# Mutating a minibinder against a DUF4429 domain-containing protein

The target was a DUF4429 domain-containing protein: MAELQLEGAELVLHLSGAEKAEAVHGDLRVPLSAVRGVEVLDDTHGWTGIGVGFKVGMRVPGVATVATVRGHGEKMFIAVHGDTPRGVRVRLADAPWDEWIVGCADPEAVAATLASAS

The starting minibinder had this sequence: DELAFAIALNELLDEQLDEFERRYPGDPALIYRAYGSFFLFGKIATSRADAIRRYRDFVAEVERNQ

The predicted pose of the binder on its target:
């Protein structure tokens, strides 16, 4: 399961081996200074790249989305599973992604941690 | 290993797509074509240099066909 961690001055999205294969992508890293906001999402499935866009990775509706998604002048990375419907939306600037959408068991704890570190 | 190579190559071509989108904003038909081409390059390229060559060939074709 994908997991957000602080590693020094970086925010890292750790992908499992299966998720790396599915998304064809390694772990994602940004400086903490790139984080512009963190929002708790009560339902991450509404954030799987709605609208016209391009996706590289896996998307199985109702099951999981682990993919890079591009569209409407935005680039997102989505790591969402059906068994973790809640999560966080991490907004970024001056980074290769504009947002990360990450399912997690305790999104309030994750959001509080990122708010206090940034 | 094969997965690590595929990941590294896909990440490289993802960076090239970022550059392409910066260079040609506001042309969705072209972006659709670029997306498909760069995804294919990641699947068939035999090296990083081969992937970059395929990217450059695509850009040159776009410039000829304005």
């Amino acid at each position: 399961m994908a997991e957000l961690q602080l590693e020094g001055a970086e925010l890292v999205l750790h992908l499992s081996g299966a998720e790396k294969a599915e998304a064809v992508h390694g772990d994602l890293r940004v400086p903490l200074s790139a984080v512009r906001g963190v929002e708790v999402l009560d339902d991450t499935h509404g954030w799987t790249g709605i609208g016209v866009g391009f996706k590289v990775g896996m998307r199985v509706p109702g099951v999981a989305t682990v993919a890079t998604v591009r569209g409407h002048g935005e680039k997102m990375f989505i790591a969402v599973h059906g068994d973790t419907p809640r999560g966080v939306r991490v907004r970024l600037a001056d980074a290769p992604w504009d947002e990360w959408i990450v399912g997690c068991a305790d999104p309030e704890a994750v959001a509080a941690t990122l708010a206090s570190a940034s | 290993d094969e997965l690590a190579f595929a990941i590294a190559l896909n990440e490289l071509l993802d960076e090239q797509l970022d550059e392409f989108e910066r260079r040609y904003p506001g042309d969705p038909a072209l972006i659709y074509r670029a997306y498909g081409s760069f995804f294919l390059f990641g699947k068939i390229a035999t090296s990083r240099a081969d992937a970059i060559r395929r990217y450059r060939d695509f850009v040159a074709e776009v410039e000829r066909n304005q």

All structures and effects described here came from computation, and none was measured in an experiment.

1. The first mutant, Ile31Tyr+Tyr32Phe, was predicted to weaken binding. In the starting design's second helix, Tyr32 rested against the target's Phe54, which Ile31 only grazed. The mutations enlarged one side chain and removed a hydroxyl from the other. The mutant could not be placed reliably on the target, and neither mutation could be blamed alone. The starting design remained the current lead.

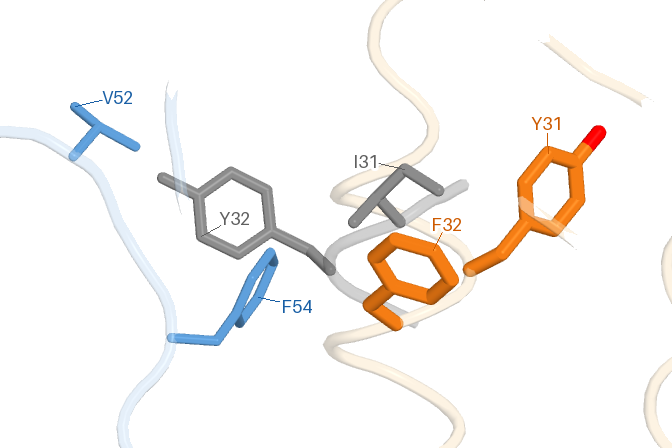
Ile31Tyr+Tyr32Phe is overlaid on the earlier design's pose near target Val52 and Phe54, with old side chains gray, new ones orange and target residues blue. Throughout, dashed lines are the polar contacts of just the one model drawn; only those that persist from model to model count as bonds in the text.

2. Ile7Thr+Tyr32Met also gave a predicted loss and was dropped. Ile7, in the binder's first helix, had lain against target Lys20, Val24 and His25, while binder Tyr32 met target Phe54. No dependable pose emerged for the mutant. A smaller, polar threonine may have covered its patch poorly, or the aromatic ring at position 32 may have been missed.

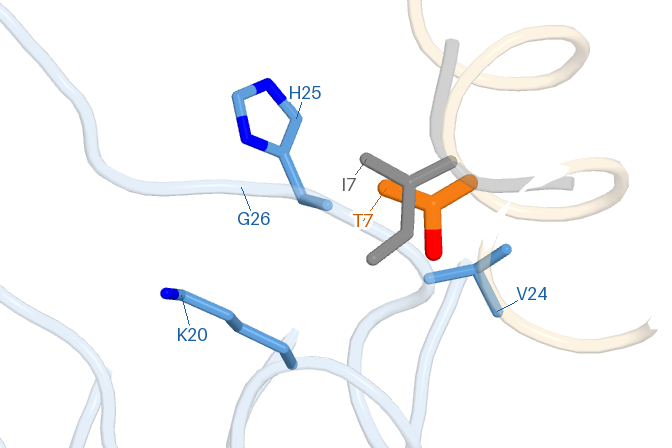
Ile7Thr is shown with target Lys20, Val24, His25 and Gly26.

3. Glu11Gln was predicted to be deleterious and was not kept. In the first helix, Glu11 had leaned on target His25 and hydrogen-bonded to the backbone of target Gly26. With glutamine, the binder's placement became uncertain. Since glutamine is similar in size but neutral, the charged carboxylate was probably the better partner for this loop.

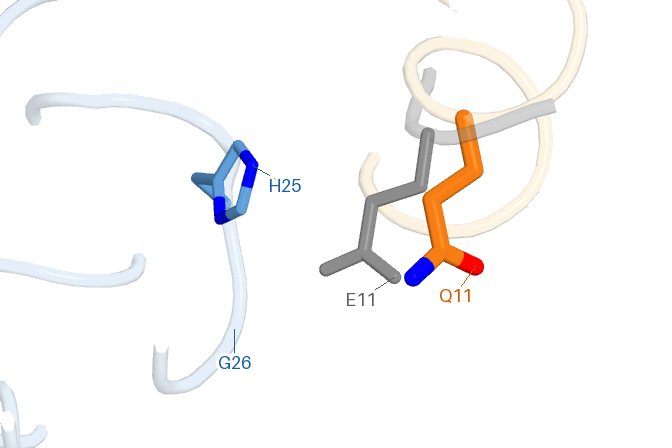
Glu11Gln appears beside target His25 and Gly26.

4. For Ile31Leu, the result was a predicted loss, leaving the current lead unchanged. Binder Ile31 had only brushed target Phe54, and the mutant had no trustworthy pose. So marginal a contact did not explain why a change in side-chain branching mattered.

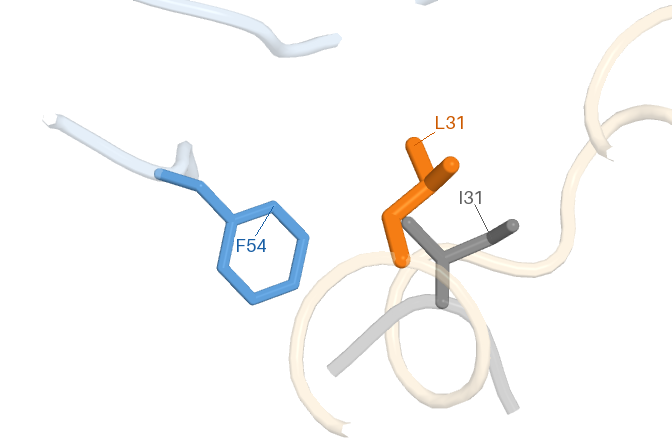
Ile31Leu is overlaid on the earlier design's pose next to target Phe54.

5. Asp1Gly was predicted to strengthen binding. It removed an acidic side chain from the binder's amino terminus, where neither aspartate nor glycine made lasting contact with the target, so the contacts offered no explanation. This mutant became the current lead.

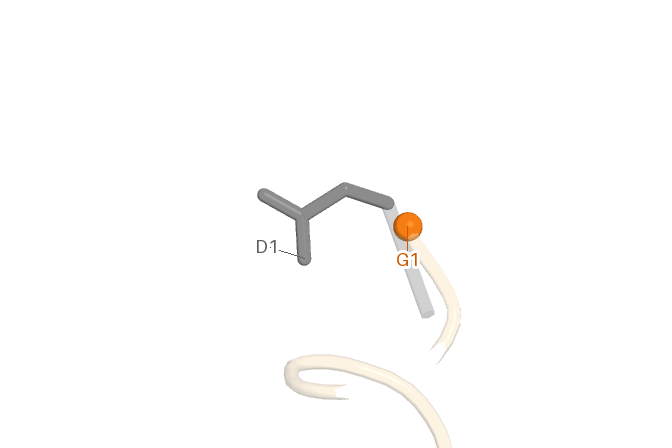
Asp1Gly is shown with no target residue near enough to draw.

6. Leu17Tyr brought a large predicted loss and was discarded. Leu17, in the first helix, had sat against target Arg70, and the tyrosine mutant could not be positioned with confidence. Leucine can nestle along the hydrocarbon stem of an arginine, and a longer, rigid ring may have fitted that space badly.

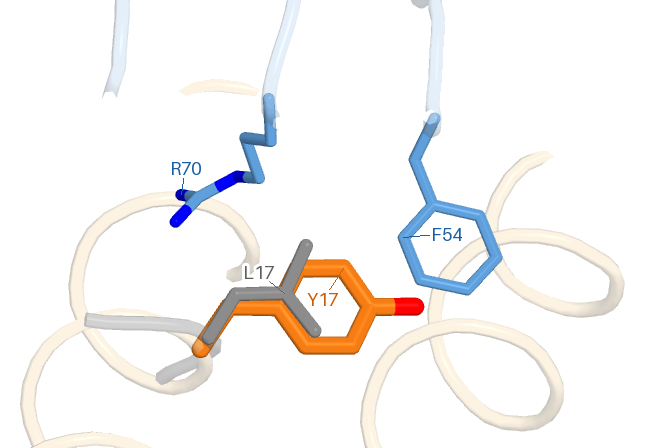
Leu17Tyr is shown with target Phe54 and Arg70.

7. Pro25Arg+Ser37Val produced a predicted gain. Neither binder position, 25 in a loop or 37 in the second helix, touched the target steadily before or after. Elsewhere, binder Asp18 regained the packing against target Lys75 seen in the starting design, and binder Phe39 lost contact with target Val56. The effect may have been indirect, through the way the helices sat, and could not be assigned to either mutation. Both joined Asp1Gly in the current lead.

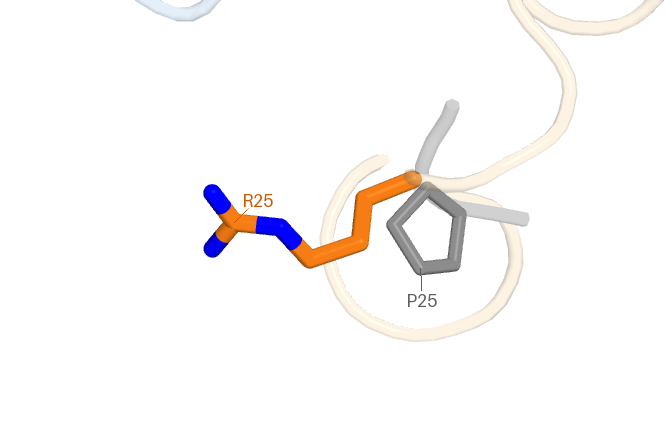
Pro25Arg is shown with no target residue close enough to include.

8. Phe39Gly was predicted to be beneficial. The binder's Phe39, in the second helix, had pressed against target Phe54, which the glycine scarcely reached. However, binder Leu17 now met that same Phe54, and binder Tyr35 gained contact with target Gly53. Removing a bulky ring may have let these side chains settle onto the target's strand, despite glycine's usual cost to a helix. The mutation was carried into the current lead.

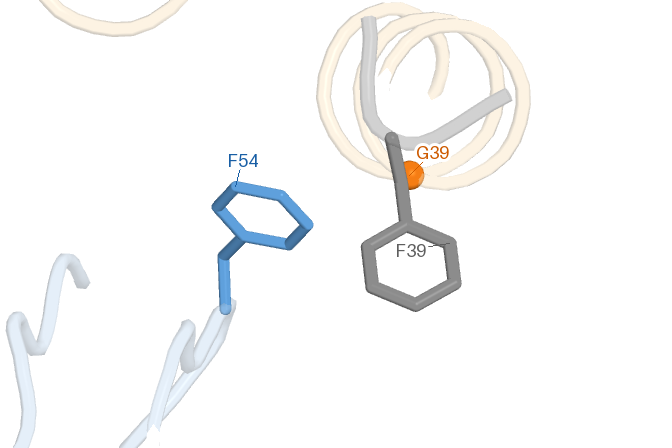
Phe39Gly appears beside target Phe54.

9. Glu11Lys+Asp18Pro was predicted to weaken binding greatly and was rejected. Binder Glu11 had engaged target His25 and Gly26, while Asp18, further along the first helix, had formed salt bridges with target Arg70 and Lys75. The mutant gave no reliable complex. Charge reversal at position 11, loss of the acid at 18 and proline's tendency to break helices were all plausible causes.

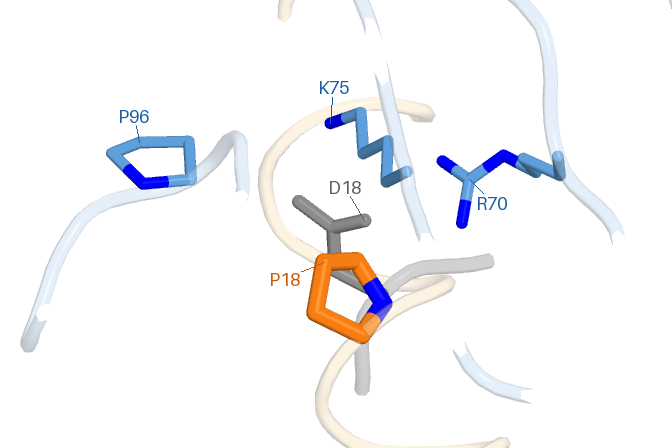
Asp18Pro is overlaid on the earlier design's pose near target Arg70, Lys75 and Pro96.

10. Asp18Gln, on its own, caused a large predicted loss. The binder's aspartate had paired with both target Arg70 and Lys75 and also rested against the lysine, whereas the mutant's pose was unresolved. Glutamine can hydrogen-bond but cannot form a salt bridge, which suggested that this basic patch favored a negative charge, although the added length may also have hurt. Asp18 stayed.

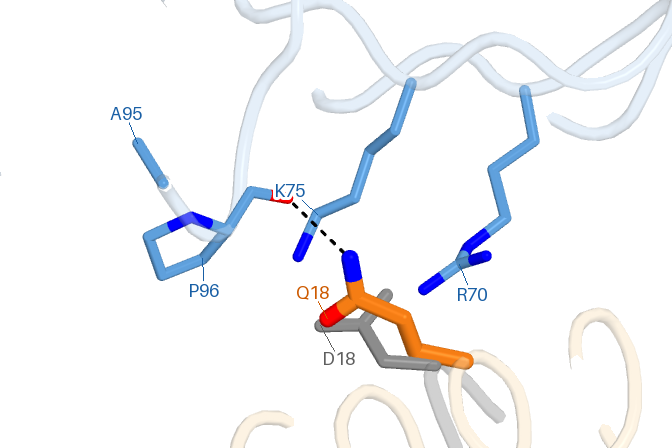
Asp18Gln is shown with target Arg70, Lys75, Ala95 and Pro96.

11. Leu17Tyr, tried again on the updated current lead, was predicted to be strongly deleterious. By now binder Leu17 touched both Phe54 and Arg70 of the target. Tyrosine kept the arginine contact but lost the phenylalanine, so a larger side chain did not bring more packing. Leucine apparently fitted the two neighbors better, and it was retained.

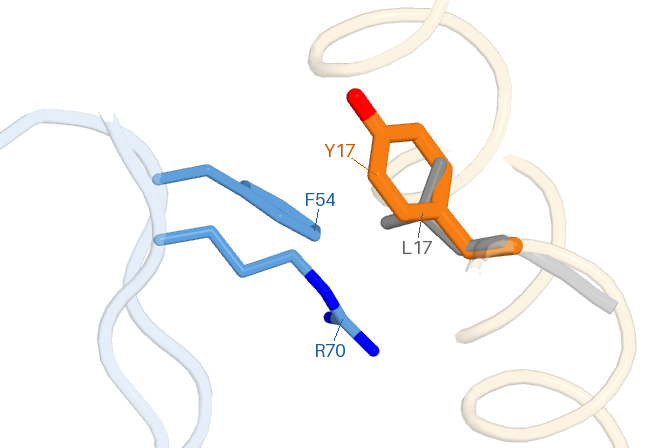
Leu17Tyr appears alongside target Phe54 and Arg70.

12. With Leu3Ile+Asp18Glu came another large predicted loss, and neither mutation was kept. Binder Leu3, early in the first helix, had contacted target Ala21, and binder Asp18 had bridged target Arg70 and Lys75. Both mutations preserved chemical character, yet the mutant could not be placed reliably. Shape or reach seemed to matter, though this pair could not show at which position.

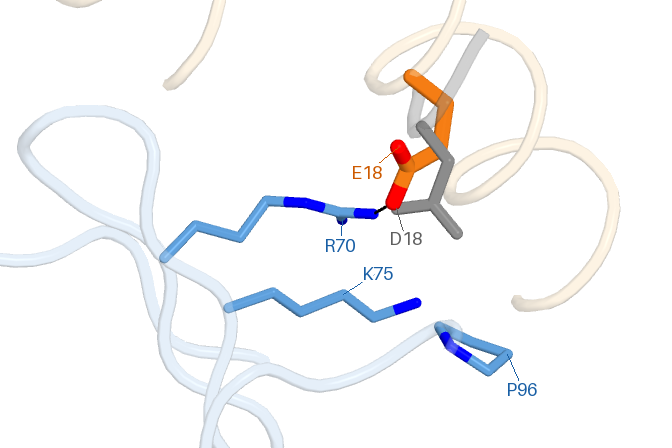
Asp18Glu is shown with target Arg70, Lys75 and Pro96.

13. Asp18Glu alone was predicted to weaken binding sharply. Glutamate held the salt bridge to target Lys75, but lost both the packing against that lysine and the bridge to target Arg70. Charge was therefore not enough, and the extra methylene probably moved the carboxylate away from where it could serve both partners. This mutation could have accounted for the previous loss, leaving the effect of Leu3Ile unknown. The current lead stood.

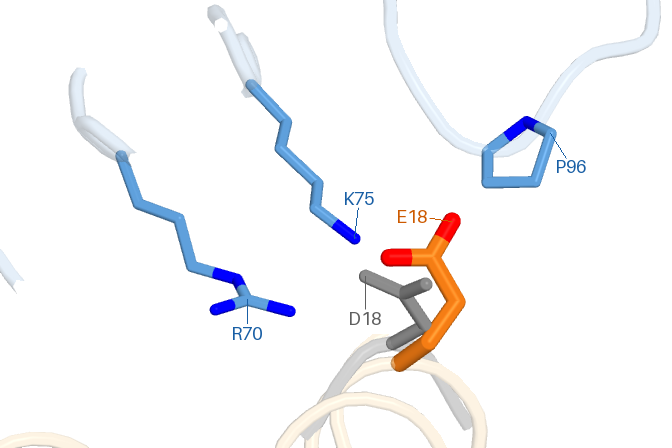
The single mutation Asp18Glu appears near target Arg70, Lys75 and Pro96.

14. Leu17Gln+Phe38His led to a large predicted loss and was set aside. Like tyrosine, glutamine at binder position 17 stayed against target Arg70 but gave up target Phe54. In the second helix, His38 packed against that Phe54, which binder Phe38 had hardly reached. The result fitted a need for compact hydrophobic packing at position 17, although the histidine could also have contributed.

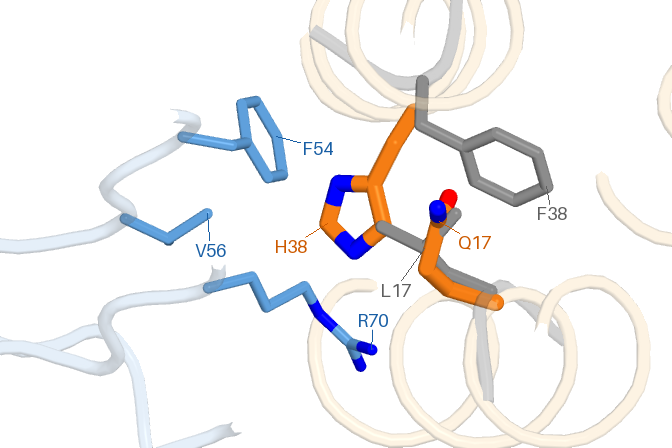
Leu17Gln+Phe38His is shown with target Phe54, Val56 and Arg70.

15. Asn10Met+Asp18Leu was predicted to be highly deleterious and was not adopted. Asn10, in the first helix, had lain against target Val24 and hydrogen-bonded to its backbone, while binder Asp18 had paired with target Arg70 and Lys75. No credible pose was found for the mutant. Hydrophobic side chains could supply neither polar interaction, a likely reason for the loss, but their separate effects were unknown.

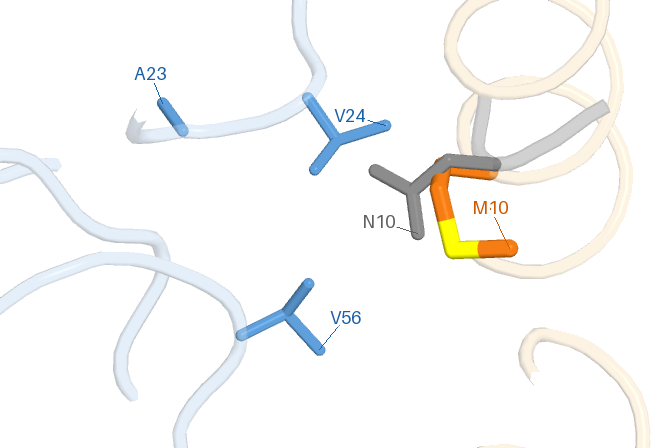
Asn10Met is overlaid on the earlier design's pose near target Ala23, Val24 and Val56.

16. Asp14Glu was predicted to be roughly neutral. In the first helix, Asp14 had formed salt bridges with target Arg70 and Lys75. Glutamate lost the Arg70 bridge but kept the Lys75 bridge and a backbone hydrogen bond with Arg70. It added packing against Lys75 and a hydrogen bond to target His25, while binder Ile7 lost contact with target Lys20. These changes appeared to cancel, and the current lead kept Asp14.

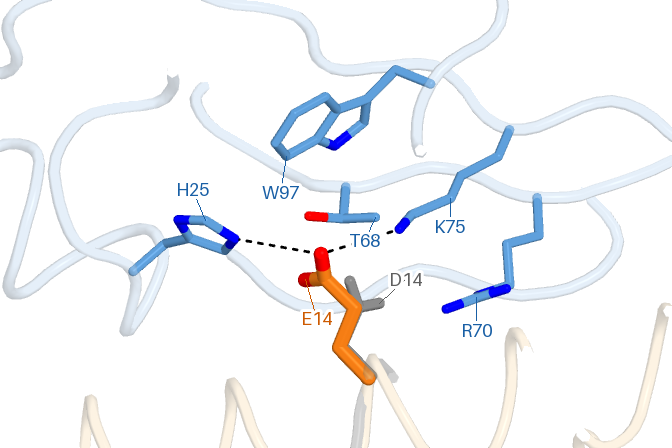
Asp14Glu is shown with target His25, Thr68, Arg70, Lys75 and Trp97.

The best design was the eighth mutant, carrying Asp1Gly+Pro25Arg+Ser37Val+Phe39Gly. It showed a large predicted gain over the start, and its interface was modelled with confidence.

Its sequence was: GELAFAIALNELLDEQLDEFERRYRGDPALIYRAYGVFGLFGKIATSRADAIRRYRDFVAEVERNQ

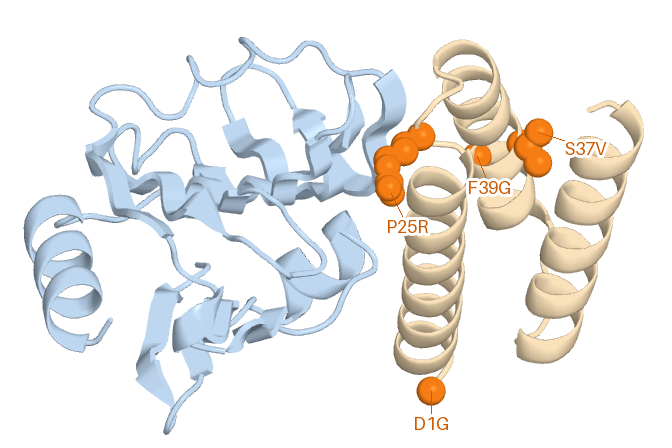
The final complex is shown with the target pale blue, the binder pale orange and the side chains that differ from the start as orange spheres.

Taken together, the predictions favored a binder whose first helix presented acids at positions 14, 18 and 21 to target Arg70, with the first two also reaching target Lys75. Position 18 favored aspartate over every replacement tried, whereas position 14 accepted either acid. Beside them, binder Leu17 and Tyr35 supplied aliphatic and aromatic packing against target Phe54 and Arg70. Nearer the amino terminus, the binder's hydrophobic Leu3 and Ile7 covered the target's stretch from Lys20 to His25, and its Asn10 and Glu11 hydrogen-bonded to the target's backbone. Of those four, only Glu11 was mutated alone, and binder Glu21 and Tyr35 were never varied.

The predictions argued against neutralizing binder Glu11, neutralizing or lengthening Asp18, and putting a bulky or polar residue in place of Leu17. They favored leaving those contacts intact, with the gains coming from positions outside the interface and from glycine in place of a large ring at binder position 39, near the target's Phe54.